# A nanobody around the terminal leucine of UPF0235 protein J7497_12175

The most distinctive residue of this site is the leucine that ends the target chain, offering both a hydrophobic side chain and exposed backbone oxygens. It belongs to the bacterial UPF0235 protein J7497_12175, and the binder is a nanobody, numbered sequentially along its chain. Every structure and binding outcome here is computed rather than measured.

Target: MAHENIRGNILNVRVTPRASSNRIQVIEQPDGTQLIRVYVTVPPEDGKANDAVIKLLAKELDIAQSSLTILSGHTSRNKKIRML

Starting nanobody: EVQLVESGGGLVQTGDSLRLSCAASGSTFNIDISAWFRQAPGKQRELVARVFRKGRKYYADFAKVRFTISRDTAKQTVYLQMSSLRPEDTAVYYCAVTQGRTEYWGQGTQVTVSS

The predicted pose of the binder on its target:
């Protein structure tokens, strides 16, 4: 998935932990918004998935991890993440 | 600390072009994302365009054809070239950057497009 497809400054992220590989899929939704499916190999507990999600997104977007902030969903698989 | 000053706004007519500038000063090392946002009266602020650290660009759908973001690293200045302006482009345009965990914002420059 090409990172130039990610738009907007609040990303709607759905996390799948314990996946077979780390990967990102950008899904265009009928209402014009994007759902960003993020797959991470780590288990979901104790912030491990959150750290892996930020690391993977930052890598795919070629930005610093500190440029991404989880706004909501810290304990949920559905997260809102701010990127300027 | 980074200070951002936008300039280049003004009153123009439908179909005109306008170039906005955002000069960054202060400790500008490791600026990661640079972006333009706009806010029309009574509406939420919305992303217009961004340029990432390595030069990749993103445009909102309304901006893809008519607007160009660019960055002059030597001058620490981010530009928004706007073409084929329409009345619905009327807004305050804001420059923003990230540096580490901090977002810095300019005070905005008004663009008004008359019919």
């Amino acid at each position: 998935m090409a990172h130039e497809n990610i738009r907007g400054n609040i990303l709607n992220v759905r996390v799948t932990p314990r996946a077979s590989s780390n990967r990102i899929q950008v899904i265009e939704q009928p209402d014009g918004t994007q759902l960003i499916r993020v797959y991470v190999t780590v288990p979901p507990e104790d912030g491990k998935a959150n750290d892996a999600v930020i690391k993977l997104l930052a890598k795919e977007l070629d930005i610093a991890q500190s440029s991404l902030t989880i706004l909501s969903g810290h304990t949920s698989r559905n997260k809102k993440i701010r990127m300027l | 600390e980074v200070q951002l000053v936008e300039s280049g706004g003004g009153l123009v007519q439908t179909g005109d072009s306008l170039r906005l500038s955002c000069a960054a000063s202060g400790s500008t090392f490791n600026i990661d994302i640079s972006a333009w946002f706009r806010q029309a009266p009574g509406k939420q602020r919305e992303l217009v365009a961004r340029v990432f650290r390595k030069g990749r660009k993103y445009y909102a759908d309304f901006a893809k054809v008519r607007f160009t973001i660019s960055r002059d690293t030597a001058k620490q200045t981010v530009y928004l070239q706007m073409s084929s302006l329409r009345p619905e482009d009327t807004a305050v345009y804001y420059c923003a950057v990230t540096q580490g965990r901090t977002e810095y914002w300019g005070q905005g420059t008004q663009v008004t497009v008359s019919s």

At the start, the target's Leu84 lies among the nanobody's Ile33, Ala35, Phe37, Ala96, Thr98, Glu103 and Trp105. CDR1 and CDR3 reach the target's Ser66 and Ser67, while CDR2 spans Asp62, Ile63, Met83 and the N-terminal loop. Each mutant is made from, and compared with, the best design so far, called the working design.

## The rim near the target's Asp62 and Ser67

R53H is predicted to be harmless, with no gain either. Neither arginine nor histidine keeps a steady hold on the target from this CDR2 position, so the starting design stays.

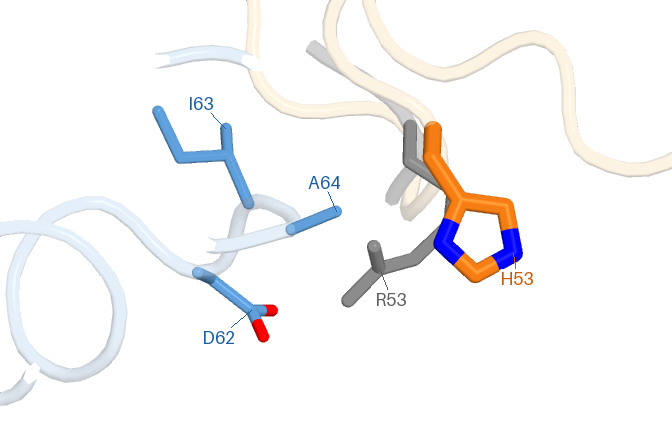
R53H beside the target's Asp62, Ile63 and Ala64, with the old side chain gray, the new one orange and target residues blue. Here and below, any dashes link polar atoms that lie close in one sampled model; the text goes by what most predictions agree on, which may be fewer bonds.

D32E, R56K and R101L together underperform in silico. In CDR1, Asp32 hydrogen-bonds to the target's Ser67 and Ala64 backbone, while Arg56 in CDR2 rests on His3 and Arg101 in CDR3 on Ser66. The mutant has no reliable placement. Glutamate may overreach the short polar contacts, but the three swaps cannot be separated.

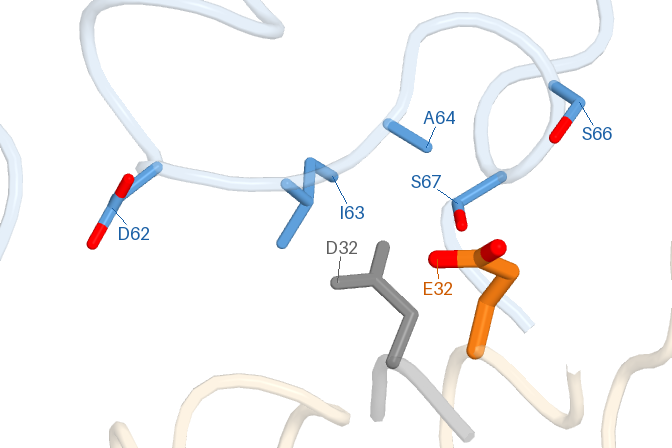
D32E with the target's Asp62 to Ala64, Ser66 and Ser67.

## Around the target's two chain ends

With R50G, the modelled interaction gets stronger. Arg50 in CDR2 had hydrogen-bonded to the backbone of the target's Gly8 and Leu84, and glycine makes no lasting contact. Instead, the nanobody's Tyr58 settles against Asn9 and Met83, and Tyr59 pairs backbone to backbone with Gly8, although Asp32 loosens from Ile63 and Ala64. The vacated space seems to let CDR2 fit differently. This becomes the working design.

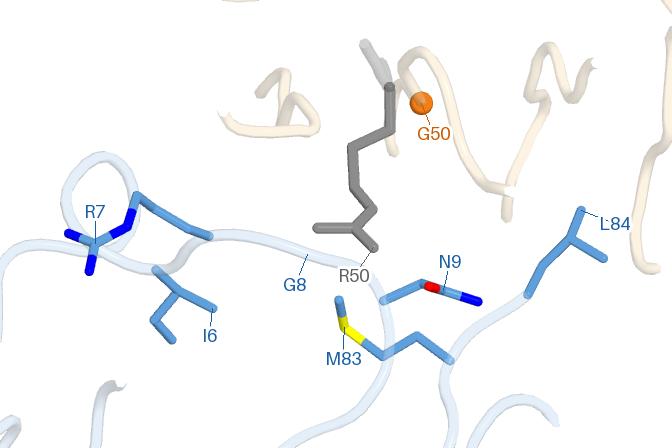
R50G with the target's Ile6 to Asn9, Met83 and Leu84.

The combination I33V, A96L and G100N is strongly disfavored by the calculation. Ile33 in CDR1 and Ala96 in CDR3 both touch the target's Leu84, and the backbone of Gly100 in CDR3 bonds to Ser66. Trimming one wall of the leucine pocket while thickening another could spoil its shape, though no dependable complex emerges to show it.

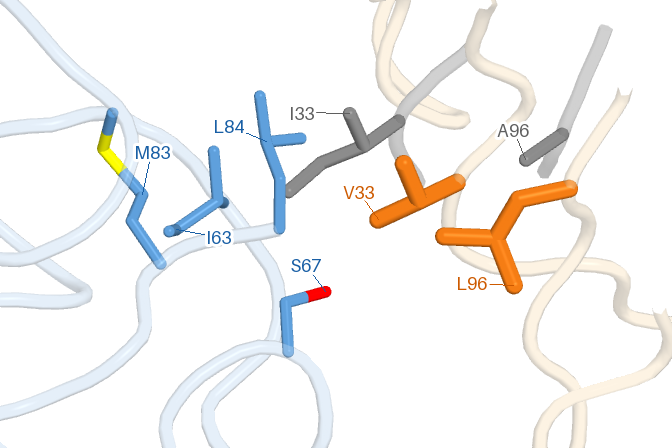
I33V and A96L near the target's Ile63, Ser67, Met83 and Leu84.

R56K, G100P and E103K are predicted to diminish binding sharply, leaving the docking uncertain. Arg56 had hydrogen-bonded to the target's His3, Gly100 to Ser66, and Glu103 in CDR3 had formed a salt bridge with Arg82. Proline lacks a backbone NH, and lysine at 103 puts like charges together, so there are several suspects.

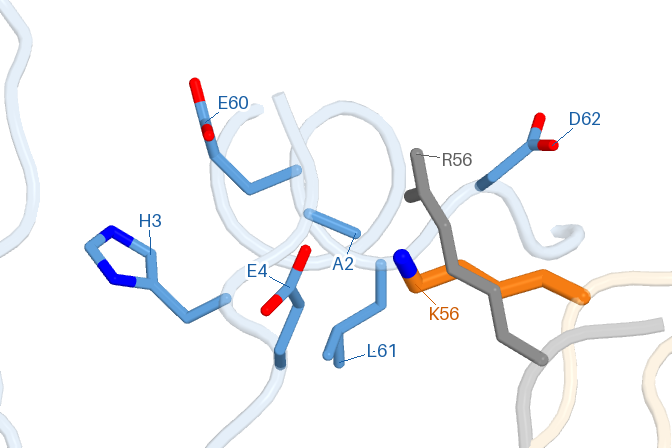
R56K near the target's Ala2 to Glu4 and Glu60 to Asp62.

Y59D, G100K and E103L underperform badly in silico. The bond from Tyr59 to the target's Gly8 uses backbone, which aspartate could in principle still supply. Leucine at 103, however, cannot pair with Arg82, and lysine adds bulk near Ser66. The model settles on no clear arrangement.

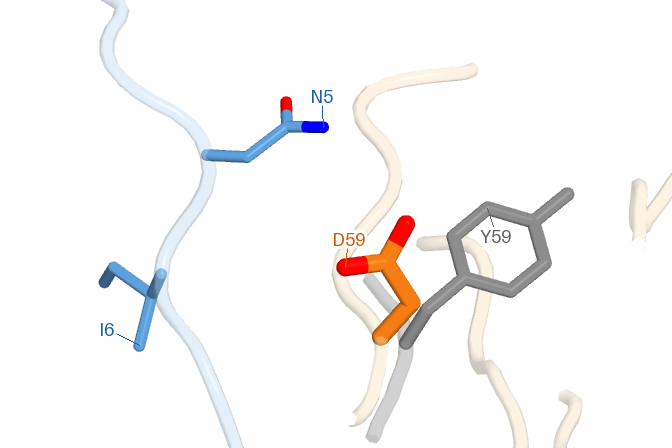
Y59D beside the target's Asn5 and Ile6.

The pair D32S and G100K is predicted to be harmful. In the working design Asp32 only grazes the target's Ile63, Ala64 and Ser67, so serine has little direct contact to lose. Gly100 and its bond to Ser66 may matter more, but the mutant's placement is too doubtful to tell.

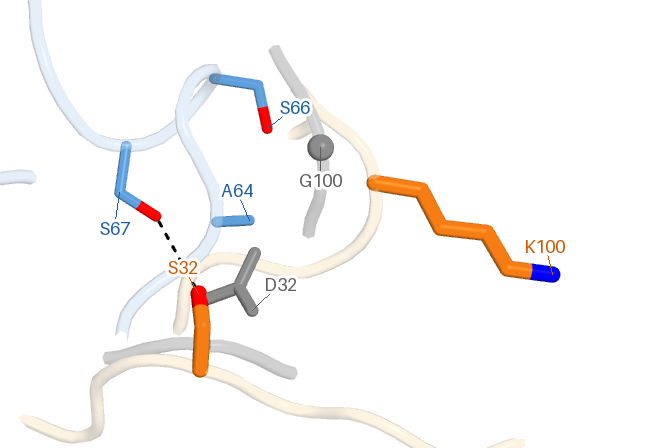
D32S and G100K with the target's Ala64, Ser66 and Ser67.

For Y58N with G100R, the modelled interaction gets much weaker. Asparagine replaces the ring that covers the target's Asn9 and Met83, and arginine brings a long side chain to the Ser66 contact. Either could account for the loss of a well-defined complex.

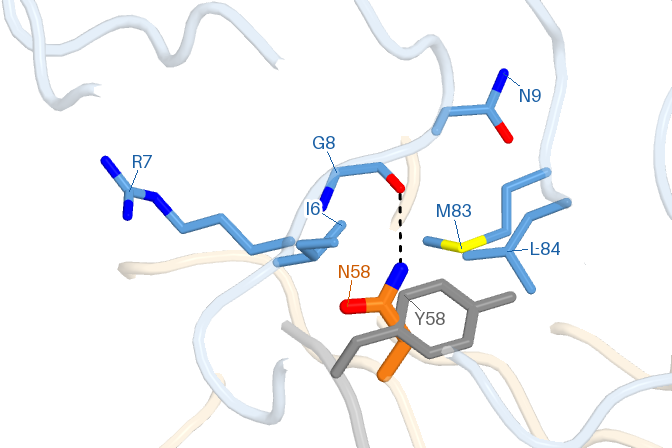
Y58N with the target's Ile6 to Asn9, Met83 and Leu84.

Y58H alone is heavily disfavored by the calculation. Histidine keeps a ring, but a smaller and more polar one, and no trustworthy docking remains. With glycine at 50, the design appears to depend on tyrosine's reach toward the target's Asn9 and Met83.

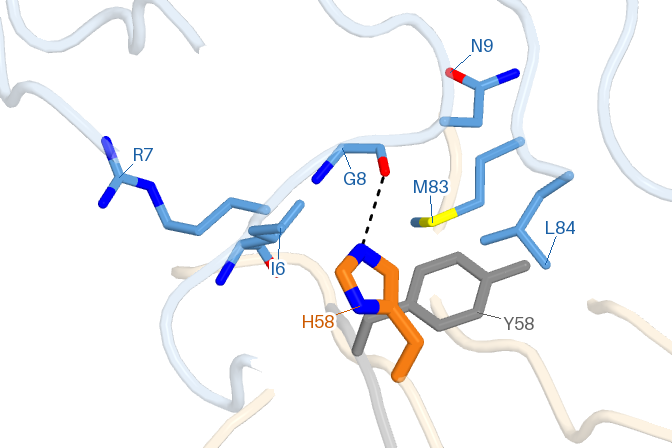
Y58H with the target's Ile6 to Asn9, Met83 and Leu84.

## The pocket for the target's Leu84 and its surroundings

A35V and A96L together are predicted to be very harmful. These alanines, in CDR1 and CDR3, both touch the target's Leu84, and the enlarged mutant cannot be placed with confidence. Extra hydrophobic bulk probably takes up room that the leucine needs.

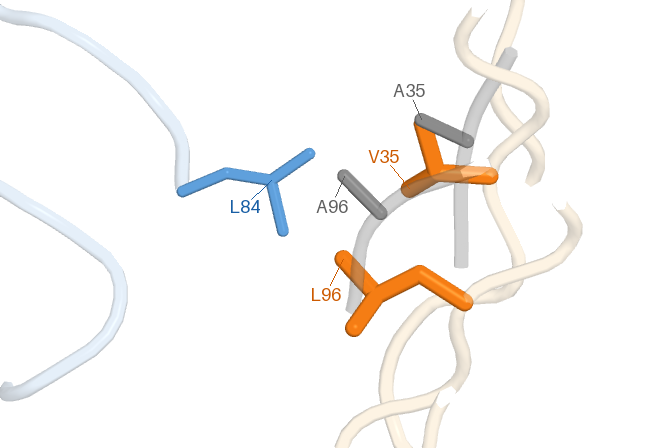
A35V and A96L around the target's Leu84.

F29S with E103D underperforms in silico, and its position on the target is unresolved. Phe29 in CDR1 has no persistent target contact, though it may support its own loop. Aspartate keeps the charge of Glu103 but could fall short of the target's Arg82 and Leu84. Neither explanation is isolated.

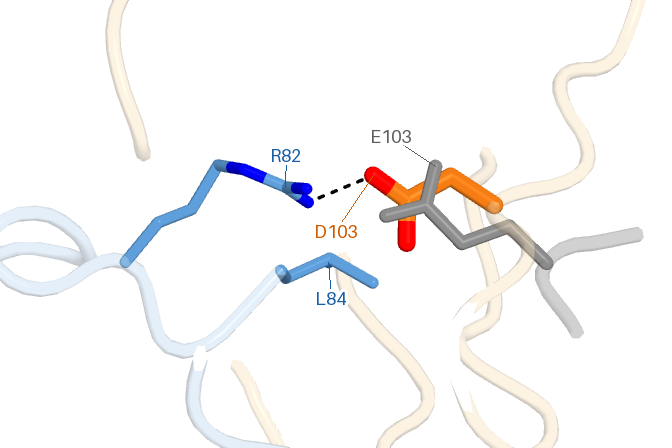
E103D with the target's Arg82 and Leu84.

F52Y is predicted to diminish binding greatly. Phe52 in CDR2 nestles among the target's Leu61, Ile63 and Met83, whereas the tyrosine version finds no convincing fit. The only addition is a hydroxyl, which suggests that this hydrophobic patch lacks either the space or a polar partner for it.

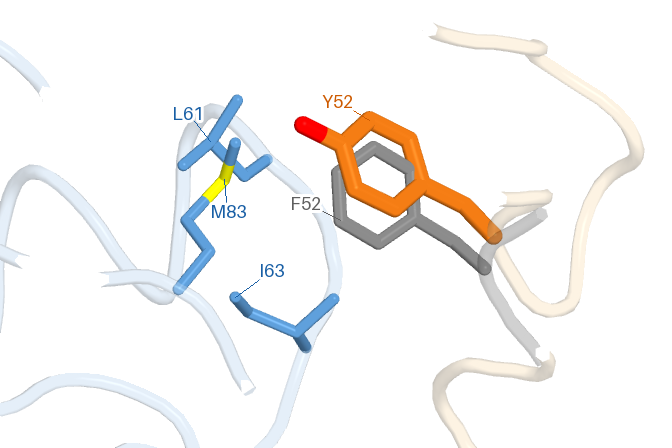
F52Y against the target's Leu61, Ile63 and Met83.

With I33L, Y58N and G100F, the modelled interaction weakens severely. The swaps move a branch point beside the target's Leu84, remove the ring over Asn9 and Met83, and add a ring near Ser66. No credible complex results. Since position 58 has already proved sensitive, this says little about leucine at 33.

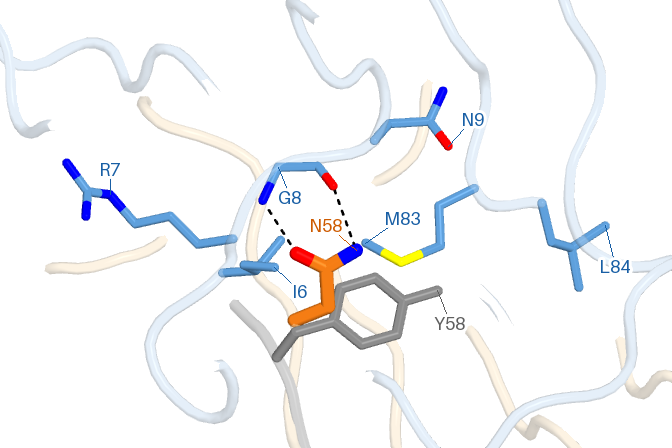
Y58N with the target's Ile6 to Asn9, Met83 and Leu84.

T98N outperforms the working design in silico. Thr98 in CDR3 had been simply resting against the target's Leu84, and asparagine keeps that contact while hydrogen-bonding to Ser67. Asp32 also regains Ile63 and the Ala64 backbone. An amide seems well suited to this boundary between pocket and polar rim, and Asn98 is carried forward.

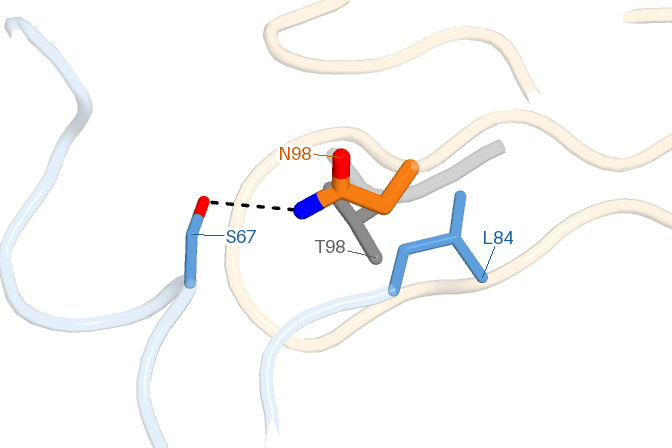
T98N between the target's Ser67 and Leu84.

Y59E plus N98Y is strongly disfavored by the calculation, with no clear binding geometry. Tyrosine is probably too large to reproduce the bond from Asn98 to the target's Ser67. Glutamate also adds charge beside the backbone pairing with Gly8, so the blame cannot be assigned.

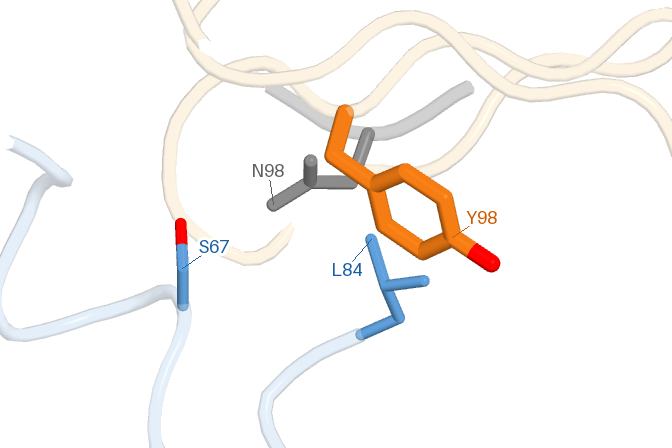
N98Y with the target's Ser67 and Leu84.

A35V by itself is predicted to do serious harm. Alanine's methyl group meets the target's Leu84, and with valine there the complex is no longer well defined. This supports the idea that even a small enlargement crowds the pocket.

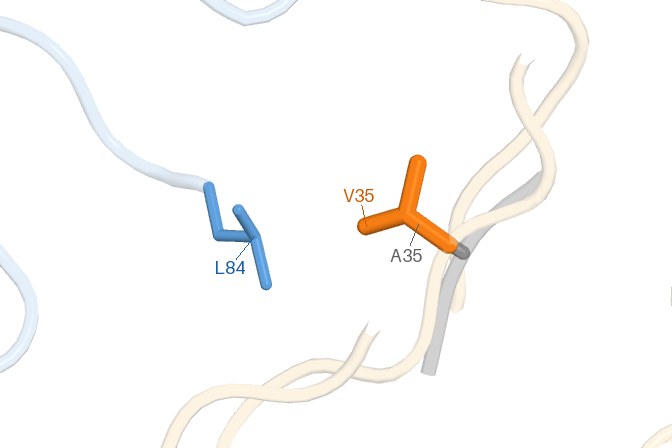
A35V beside the target's Leu84.

## CDR3 at the target's Ser66

G100T makes the modelled interaction far weaker. By now Gly100 only brushes the target's Ser66 and Ser67, and threonine likewise just brushes Ser66. Farther away, Asp32 loses its hydrogen bond to Ala64 and Arg56 its bond to His3. The local contacts hardly explain so large a drop. Perhaps the loop needs a backbone shape that glycine adopts most easily, which would fit the poor showing of every mutant altered here.

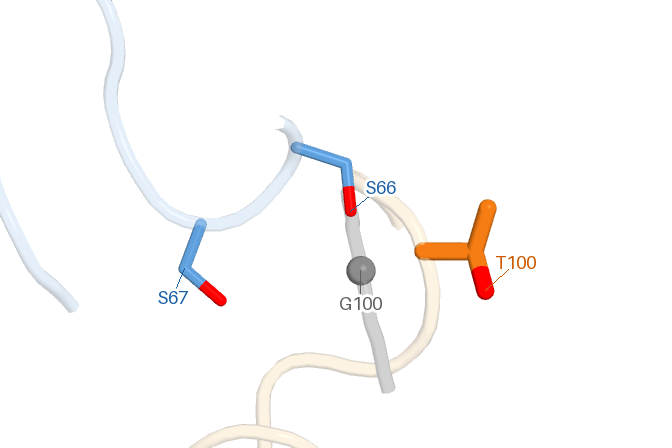
G100T with the target's Ser66 and Ser67.

## CDR2 along the target's N-terminal loop

R56V and Y59H together are predicted to boost binding. Valine gives up arginine's hydrogen bond to the target's His3 but lies against both His3 and Glu4, and His59 preserves the backbone pairing with Gly8. Elsewhere, the nanobody's Arg53 bonds to the Asp62 backbone and Trp105 touches Leu84. The fit may improve as a whole, and neither swap can take the credit alone. Both enter the working design.

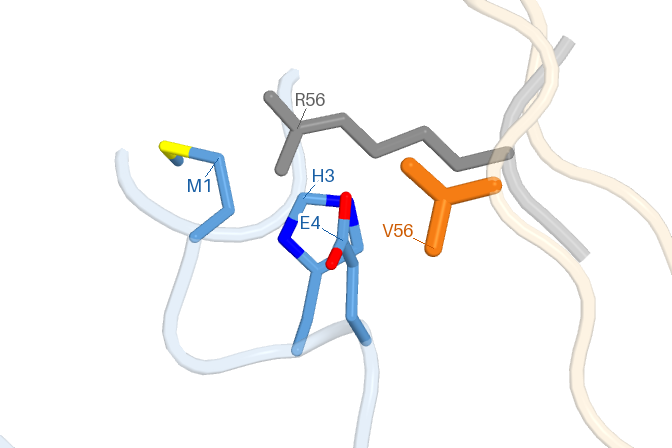
R56V with the target's Met1, His3 and Glu4.

G50R, R53H and Y58H are jointly favored by the calculation. The restored Arg50 hydrogen-bonds to the backbone of the target's Ile6, Gly8, Met83 and Leu84, tying the two chain ends together. His58 leaves tyrosine's place at Asn9, Met83 and Leu84 to lie on Asn5 and Ile6 and bond to the Glu4 backbone. His59 now engages Asn5, and framework Phe37 meets Asn9. In exchange, His53 gives up arginine's salt bridge with Asp62, and Val56 parts from His3 and Glu4.

All three swaps are kept. Y58H fared badly in an earlier background, and removing Arg50 once helped, so these positions appear to be coupled. Plausibly, arginine fills the space that tyrosine had covered and frees a smaller ring to follow the loop, although no mutant isolates that pairing.

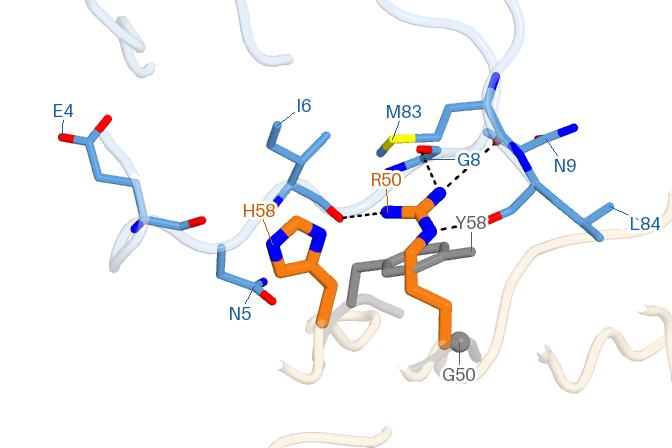
Y58H and G50R with the target's Glu4 to Ile6, Gly8, Asn9, Met83 and Leu84.

## The assembled interface

This last mutant is the best design overall. It far outperforms the start in silico, with a confidently modelled interface, and differs from it by R53H, R56V, Y58H, Y59H and T98N.

Final nanobody: EVQLVESGGGLVQTGDSLRLSCAASGSTFNIDISAWFRQAPGKQRELVARVFHKGVKHHADFAKVRFTISRDTAKQTVYLQMSSLRPEDTAVYYCAVNQGRTEYWGQGTQVTVSS

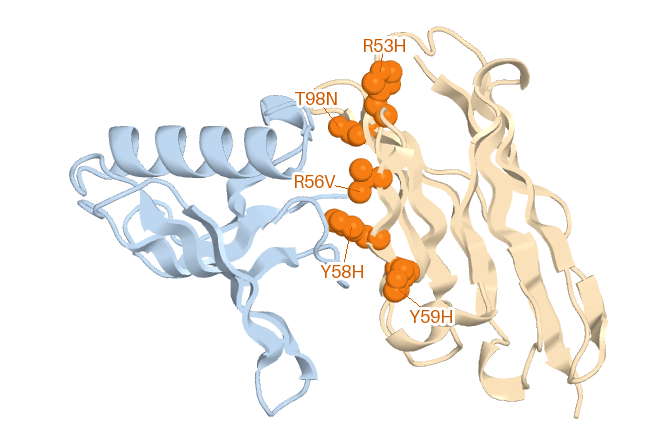
The whole final complex, with the target pale blue, the nanobody pale orange and side chains that differ from the start as orange spheres.

## What the target wants

The predictions favor a snug pocket for the target's Leu84, lined by the nanobody's Ile33, Phe37 and Trp105, with small alanines at 35 and 96. Beside it, they favor unmodified phenylalanine at 52 against Ile63 and Met83.

Around that core, the models prefer short polar side chains, Asp32 and Asn98, at the target's Ser67, and glycine at 100. The best design also pairs charges, placing its Glu103 with Arg82, Lys54 with Asp62 and Asp61 with Arg7, though none of these pairs is tested alone. Along the N-terminal loop, the favored arrangement has Arg50 bonding to exposed backbone, with histidines at 58 and 59 alongside.

The calculations argue against added bulk in the leucine pocket, a hydroxyl on the ring at 52, a side chain at 100, and a smaller residue at 58 while 50 is glycine. Positions 50 and 58 are best chosen together.